# A Nanobody on a RelE-Type Toxin: A Case Study in Molecular Recognition

## The starting design

The target was the toxin of a type II toxin-antitoxin system, an mRNA interferase of the RelE/StbE family from Acidobacteriota. Every structure and every binding effect described here was computed, and none was measured.

Target sequence: MKRIRWAAAAADDLEAIHDYLQKHYPASTKSTIHRLYDAARSLRRMPYRGRTGVTEGTRELVLAPLPYIIVYAVEQDVIHVFRVLHAAQDWQ

The binder was a nanobody, a single antibody domain that usually grips its target with three loops, CDR1, CDR2 and CDR3.

Starting design: QVQLQESGGGLVQPGGSLRLSCAASGRTSSLDFMGWFRQAPGKGREFVASILIIDDSTDYTDSVKGRFTISRDNAKNTMYLQMNNLKPEDTATYYCARSEPGYLPEEPSDITHWGQGTQVTVSS

Predicted starting complex, target first:
């Protein structure tokens, strides 16, 4: 299986998401974080399940119904996660 | 900054049990993983078990499933590994491990902080 490596920006994104959820949706914070980690882990088995990304060489895993997108690339031995984006930030 | 201290290792007969402890100090995040790796003589460190701090969800390597249980006490900032039905192949140095957010703790290179290790020897 391929390894997963997170960029610092993606780790920062995850921390920002956690802080937002804890403040505004505390009851769903734990389950949402768990689902984000599970979605990233699924890329080991299914590295191409995400759609082709806007940036060349990237892919996007859309986590509907959760409003998150994992931006990543598939390399020979590594899946590199670049960002975890909030798909609908206008409703904050 | 993060300090990890293992304890609870020792010599045990096959079929026996041990409970390892890992006391953590310093700043921690609920988004971190904690876990256990082990190193048998002449081999690299291998993943044993992990626990996600925020929800205590766990993962185990196949060879220990059903025999080992990882848990933690948030108030004491301490993680445990209950090892039952120990076998000679479980003989190794066991290391407490912590990874930062985004680092899934499956390979040694995923780990940002290591303890010093505690020896577990299973022999008659």

Residues are numbered sequentially along each chain as shown, not by an antibody scheme. The starting design had no reliable modelled placement on the toxin, so its contacts could not be read. The target itself offered some clues: it is rich in arginine and lysine, with aromatic and aliphatic side chains among them. Each mutant below was compared with the current lead, the best design up to that point.

## L to D at position 104

The first mutant carried one mutation in CDR3, L to D at position 104. It was predicted to bind more tightly than the starting design and became the current lead. What L104 had been doing was unknown, for want of a dependable pose. D104 packed against the target's I4 and formed a salt bridge with its R41. The likely benefit was an acid placed beside a positively charged arginine.

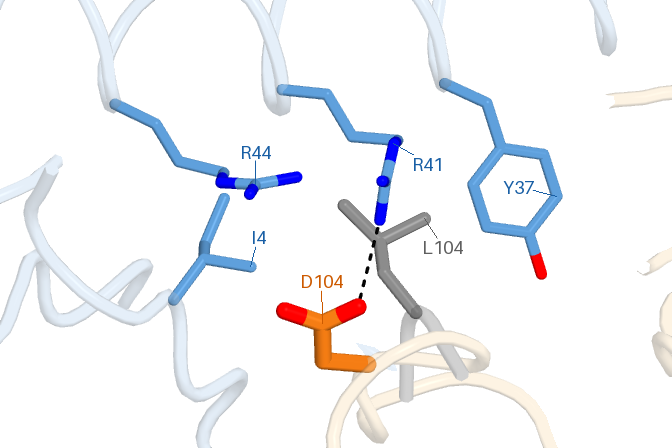
L to D at position 104, near I4, Y37, R41 and R44 of the target; the old side chain is gray, the new one orange and the target's residues blue. Here and below, any dashes link polar atoms that lie close in one sampled model; the text follows the consensus of the predictions, so the two can differ.

## S to L at 30, D to E at 55, D to F at 104, D to A at 110

Four mutations came together here: S to L at position 30 in CDR1, D to E at 55 in CDR2, and D to F at 104 and D to A at 110 in CDR3. This mutant was predicted to bind more weakly, so the lead stood. In the lead, S30 hydrogen-bonded to the target's H18, D55 packed on K30 and hydrogen-bonded to H34, D104 held R41, and D110 formed a salt bridge with R5. The mutant had no trustworthy pose. Three of its changes removed a polar or charged group, which may have contributed, but no single mutation can be blamed.

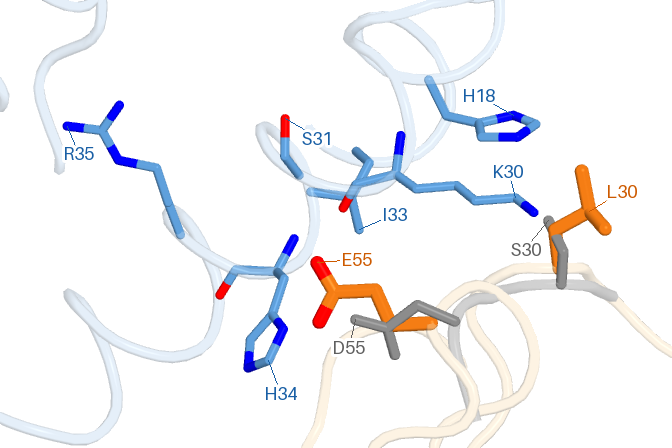
S to L at position 30 and D to E at 55, laid onto the earlier design's pose, near H18, K30, S31, I33, H34 and R35 of the target.

## D to N at position 55

Next came a single CDR2 mutation, D to N at position 55. The model expected much weaker binding, and D55 was kept. D55 had packed on the target's K30 and hydrogen-bonded to its H34; with N55 no clear placement emerged. Asparagine is about the same size as aspartate but neutral, so the lost negative charge beside a lysine is the probable reason.

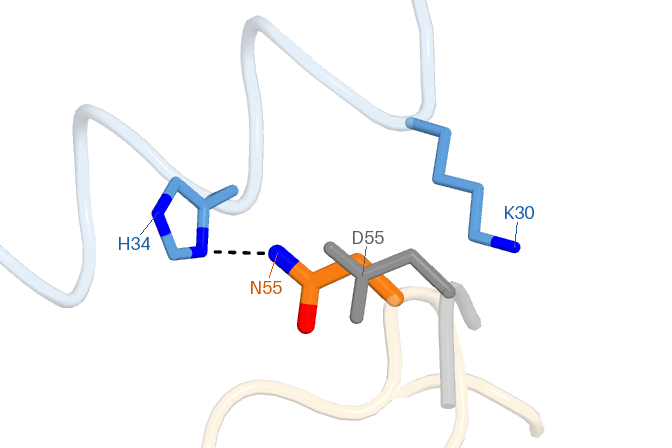
D to N at position 55, near K30 and H34 of the target.

## S to E at position 30

In CDR1, S to E at position 30 was tested alone. Predicted binding became tighter, and E30 was carried forward alongside D104. The serine had hydrogen-bonded to the target's H18; the glutamate kept that bond and also packed on the histidine. Its longer side chain probably allowed the extra contact. Elsewhere, the binder's S57 gained a hydrogen bond to the target's H34.

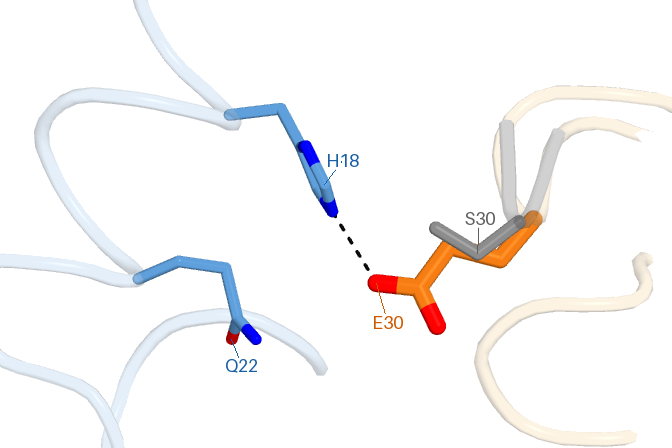
S to E at position 30, near H18 and Q22 of the target.

## D to G at 59, G to W at 102, D to N at 104, P to L at 105

This mutant combined D to G at position 59 in CDR2 with three CDR3 mutations: G to W at 102, D to N at 104 and P to L at 105. It was predicted to bind much more weakly than the current lead, which was retained. There, D59 made only slight contact with the target's R41, G102 lay lightly against R5, W6 and A11, D104 held R41, and P105 packed on R41. The mutant's pose was too uncertain to compare. Loss of the acid at 104 may have mattered, but so may any of the other changes.

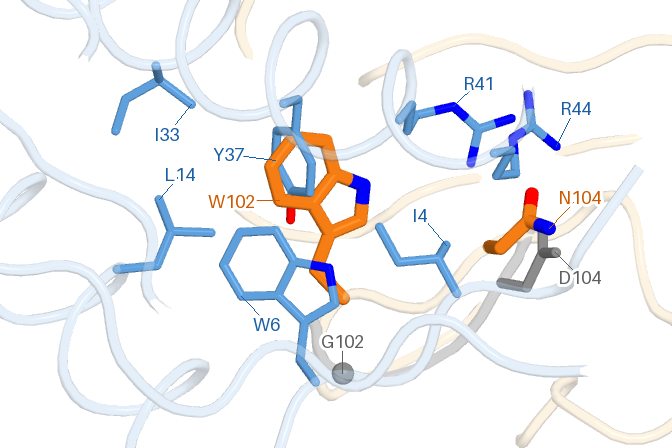
G to W at position 102 and D to N at 104, laid onto the earlier design's pose, near I4, W6, L14, I33, Y37, R41 and R44 of the target.

## G to W at position 102

Here G to W at position 102 stood alone in CDR3. Much weaker binding was predicted, and G102 stayed. This time the mutant could be placed: W102 made only slight contact with the target's W6, while the binder's L31 no longer packed on L14. D55 did pack on K30, without rescuing the prediction. A large indole where there had been no side chain probably disturbed the fit.

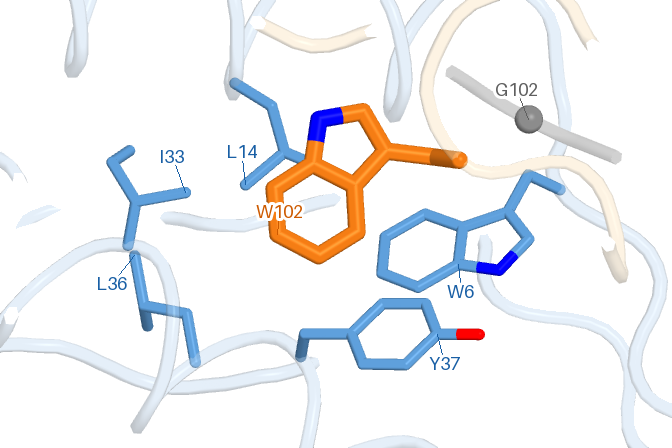
G to W at position 102, with the old binder laid onto the new pose, near W6, L14, I33, L36 and Y37 of the target.

## D to E at position 55

The CDR2 mutation D to E at position 55 was now examined by itself. The mutant was predicted to bind far more weakly, leaving the lead unchanged. D55 had hydrogen-bonded to the target's H34 and packed on it; E55 gave no dependable pose. Glutamate keeps the charge but is longer, so length appears to matter here as well as charge.

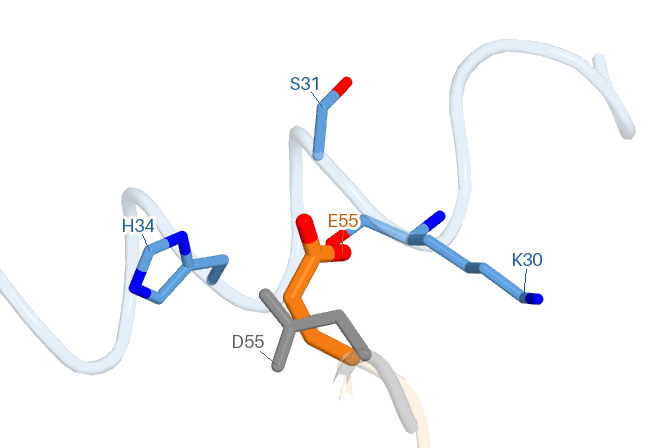
D to E at position 55, near K30, S31 and H34 of the target.

## E to T at position 30

At position 30 in CDR1, E was replaced by T. Predicted binding weakened, and E30 remained in the lead. The hydrogen bond and packing with the target's H18 gave way to a slight contact, and the binder's P105 stopped packing on R41. Threonine is shorter and uncharged, which probably left H18 poorly engaged.

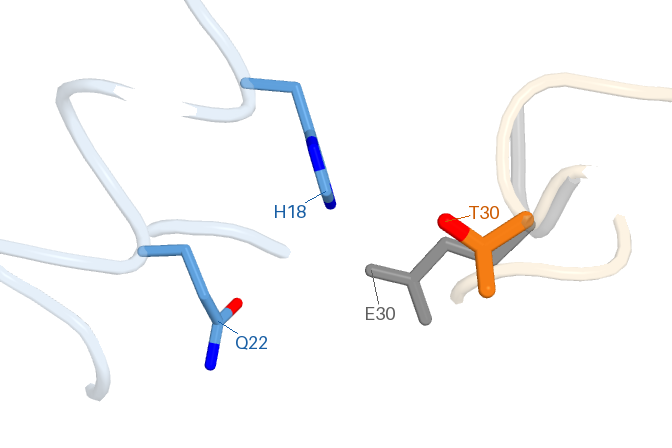
E to T at position 30, near H18 and Q22 of the target.

## F to G at 33, G to T at 102, Y to F at 103, P to L at 105

This mutant had F to G at position 33 in CDR1, with G to T at 102, Y to F at 103 and P to L at 105 in CDR3. The computed result was much weaker binding, and none of the four was kept. F33 had packed on the target's Y37, a contact G33 could not make. F103 gained broad packing on I4, W6, Y37, A40 and R41, whereas T102 only grazed W6 and L105 had no steady contact. The binder's L52 also left Y37, and S57 lost its hydrogen bond to H34. Losing the aromatic ring at 33 may have hurt, though the effects cannot be separated.

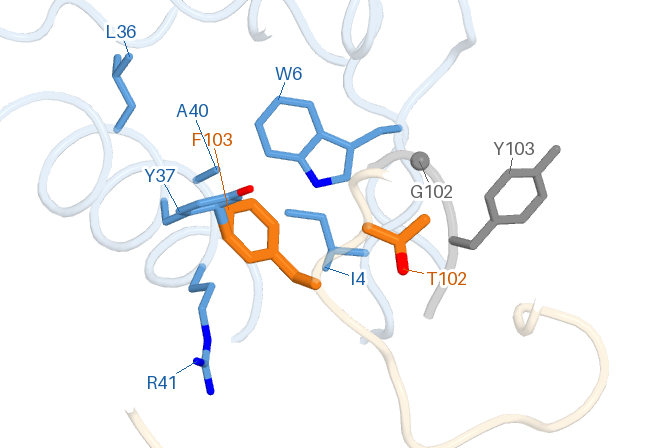
G to T at position 102 and Y to F at 103, with the old binder laid onto the new pose, near I4, W6, L36, Y37, A40 and R41 of the target.

## E to D at 100, D to K at 104, E to D at 106, T to D at 112

Four CDR3 mutations were combined: E to D at position 100, D to K at 104, E to D at 106 and T to D at 112. Binding was predicted to be much weaker, so the lead held. E100 and T112 had made no steady contact with the target, but D104 held R41 and E106 formed salt bridges with R41 and R44. No convincing pose was found for the mutant. Putting a positive lysine near R41 was probably unfavorable, though its share of the loss is unknown.

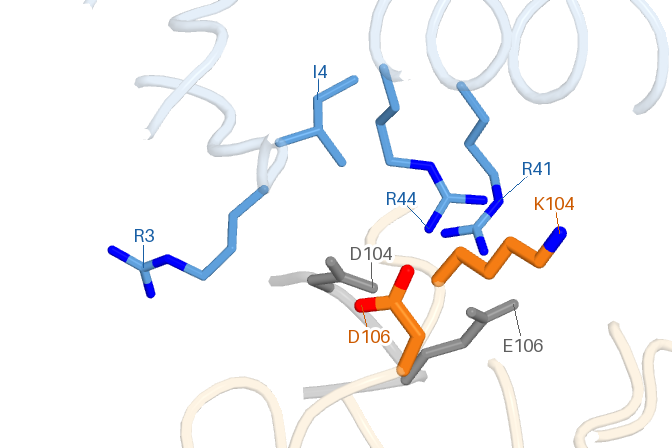
D to K at position 104 and E to D at 106, laid onto the earlier design's pose, near R3, I4, R41 and R44 of the target.

## I to V at 54, D to Y at 104, E to Q at 107, S to V at 109

I to V at position 54 in CDR2 was joined by D to Y at 104, E to Q at 107 and S to V at 109 in CDR3. The mutant was predicted to bind more weakly, and the lead was unchanged. V54 still packed on the target's K30 and I33, as I54 had, and position 109 still lay lightly against R3. Y104 packed on Y37 and R41 but lacked the acid's salt bridge, while Q107 lost E107's packing on R3. P105 also left R41, and D110 lost its salt bridge with R5. A new salt bridge from the binder's D59 to R41 did not compensate; fewer charge pairs overall may be why.

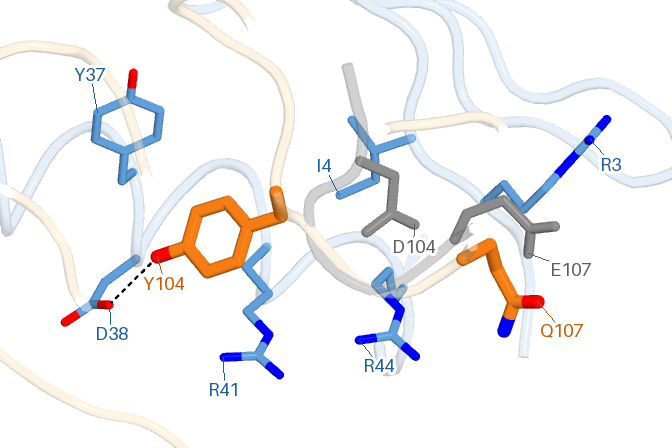
D to Y at position 104 and E to Q at 107, near R3, I4, Y37, D38, R41 and R44 of the target.

## F to V at 33, L to Y at 52, G to S at 102, P to D at 105

These mutations spanned all three loops: F to V at position 33 in CDR1, L to Y at 52 in CDR2, and G to S at 102 and P to D at 105 in CDR3. Far weaker binding was predicted, and the lead stayed in place. F33 and L52 had both packed on the target's Y37, G102 had touched R5, W6 and A11 lightly, and P105 had packed on R41. The new pose could not be trusted. Altered packing around Y37 is a possible cause, but the mutations were not tested separately.

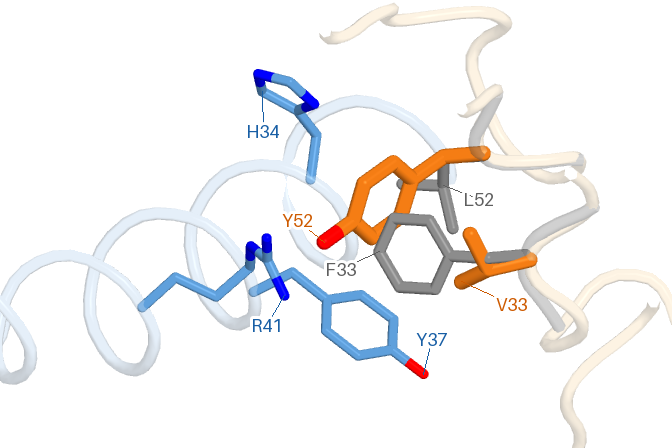
F to V at position 33 and L to Y at 52, laid onto the earlier design's pose, near H34, Y37 and R41 of the target.

## D to N at position 110

Late in CDR3, D to N at position 110 was made alone. The mutant was predicted to bind more weakly, and D110 was retained. D110 had formed salt bridges with the target's R3 and R5; N110 made only a light contact with I4. The binder gained a D59 salt bridge to R41 and backbone hydrogen bonds from G102 to W6 and Y37, yet the prediction still fell. Neutral asparagine cannot replace a salt bridge, the likeliest reason.

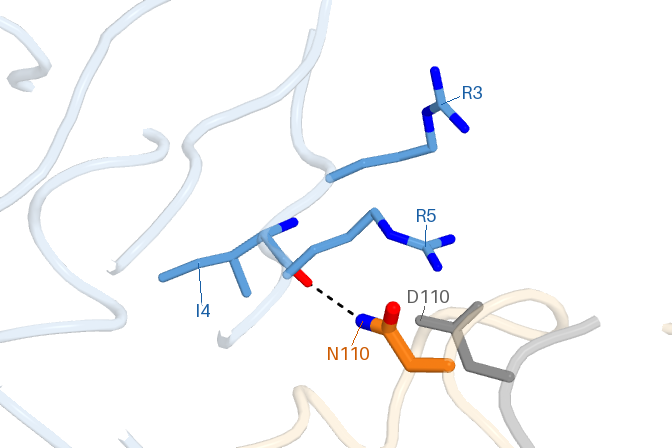
D to N at position 110, near R3, I4 and R5 of the target.

## E to G at position 30

Position 30 in CDR1 was changed again, this time from E to G. Binding was predicted to be much weaker, so E30 stayed. Its hydrogen bond and packing with the target's H18 had no counterpart in a reliable mutant pose. Glycine has no side chain with which to reach the histidine, which probably explains the loss.

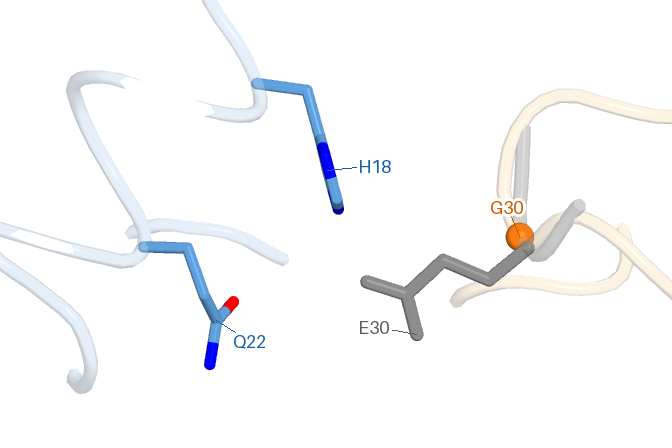
E to G at position 30, near H18 and Q22 of the target.

## P to F at position 105

A single CDR3 mutation followed, P to F at position 105. It was predicted to weaken binding greatly, and P105 was kept. The proline had packed on the target's R41; the phenylalanine found no steady contact. Its larger ring may simply not have fitted there.

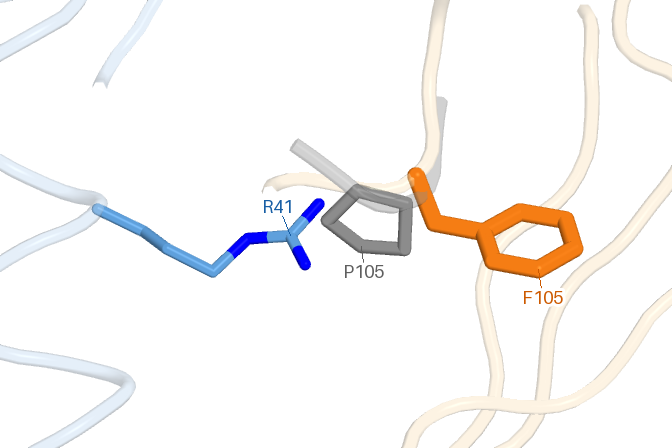
P to F at position 105, near R41 of the target.

## L to Q at 31, F to V at 33, E to H at 106, D to Y at 110

Two CDR1 mutations, L to Q at position 31 and F to V at 33, were joined by E to H at 106 and D to Y at 110 in CDR3. The combination was predicted to bind much more weakly, and the lead survived intact. L31 had packed on the target's L14, E15, H18 and I33, with a backbone hydrogen bond to Y37; F33 had packed on Y37. E106 had bridged R41 and R44, and D110 had bridged R3 and R5. With no dependable pose, the mutant's own contacts are unknown. Loss of two acids facing arginines may have contributed.

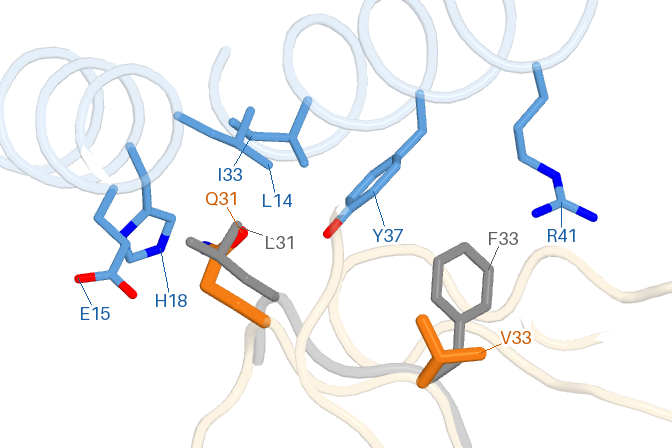
L to Q at position 31 and F to V at 33, laid onto the earlier design's pose, near L14, E15, H18, I33, Y37 and R41 of the target.

## I to V at 53, D to R at 59, D to L at 104, P to A at 105

This mutant paired I to V at position 53 and D to R at 59, both in CDR2, with D to L at 104 and P to A at 105 in CDR3. It was predicted to bind far more tightly, and all four mutations were carried forward with E30. L104, the residue of the starting design, gave up the acid's salt bridge and packed on the target's Y37 and R41. R59 packed on R41 despite the like charge, while positions 53 and 105 made no steady contact. G102 gained backbone hydrogen bonds to W6 and Y37, and D55 packed on K30 rather than H34, but D110 lost its salt bridge with R5. Better packing around Y37 may have helped; the contacts do not show which mutation mattered most.

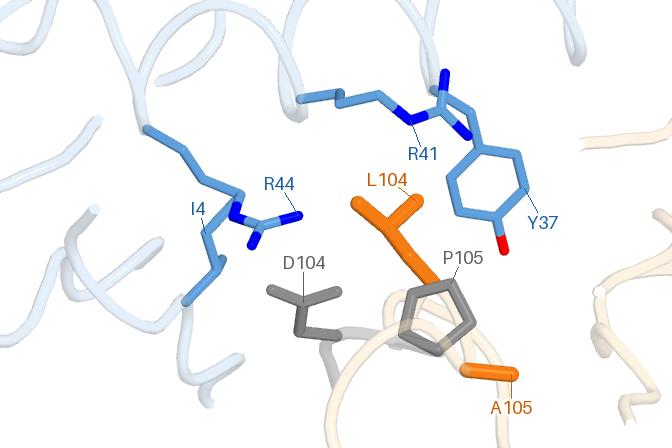
D to L at position 104 and P to A at 105, with the old binder laid onto the new pose, near I4, Y37, R41 and R44 of the target.

## E to P at position 106

E to P at position 106 in CDR3 was tested on this new lead. The mutant was predicted to bind much more weakly, and E106 was kept. The glutamate's salt bridges with the target's R41 and R44 were gone, and no reliable pose replaced them. Proline carries no charge to pair with the arginines, which probably accounts for much of the loss.

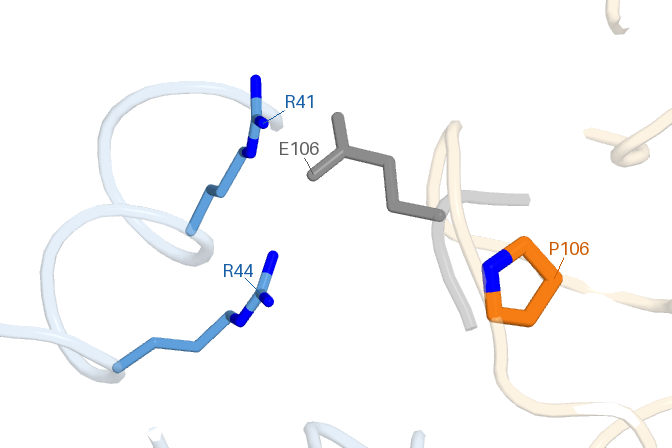
E to P at position 106, near R41 and R44 of the target.

## The final design

The best design overall was the mutant with V53, R59, L104 and A105, which also carried E30. It was predicted to bind far more tightly than the starting design, with a confident modelled interface. Because position 104 had returned to leucine, it differed from the start only at positions 30, 53, 59 and 105.

Final design: QVQLQESGGGLVQPGGSLRLSCAASGRTSELDFMGWFRQAPGKGREFVASILVIDDSTRYTDSVKGRFTISRDNAKNTMYLQMNNLKPEDTATYYCARSEPGYLAEEPSDITHWGQGTQVTVSS

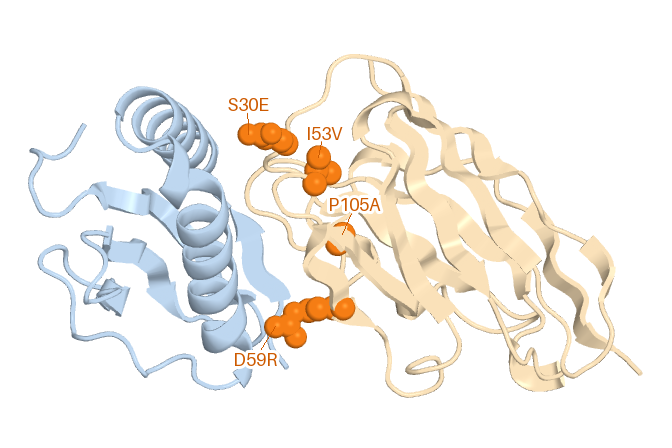
The whole final complex, with the target in pale blue, the binder in pale orange and the side chains that differ from the start as orange spheres.

## What this target wants from a binder

The predictions favor a binder that pairs well-placed acids with the target's basic residues and packs nonpolar side chains around Y37.

In CDR1, position 30 favors glutamate, which engages the target's H18; threonine and glycine were both predicted to be worse. L31 packs on L14, E15, H18 and I33, and F33 packs on Y37. Nonpolar side chains seem suited to both places, although their replacements were tested only in combinations.

In CDR2, position 55 calls for aspartate specifically. It packs on K30 and hydrogen-bonds to H34, and neither neutral asparagine nor longer glutamate was an adequate substitute in the predictions. L52 and I54 add packing on Y37 and on K30 and I33, while S57 hydrogen-bonds to H34. Arginine at 59 is compatible with strong predicted binding, but its own contribution is unknown.

In CDR3, glycine at 102 is favored, and tryptophan there is best avoided. Y103 packs on R5 and W6 and hydrogen-bonds through its side chain to W6's backbone. Position 104 depends on context: aspartate helped the starting design, while leucine belonged to the best combination. Phenylalanine at 105 is disfavored; alanine was accepted alongside other changes. E106 should remain an acid able to reach R41 and R44, and proline should be avoided there. E107 adds a salt bridge with R44. Aspartate at 110 was favored over asparagine in the earlier lead, but its salt bridge is absent from the final interface, so its value there is uncertain.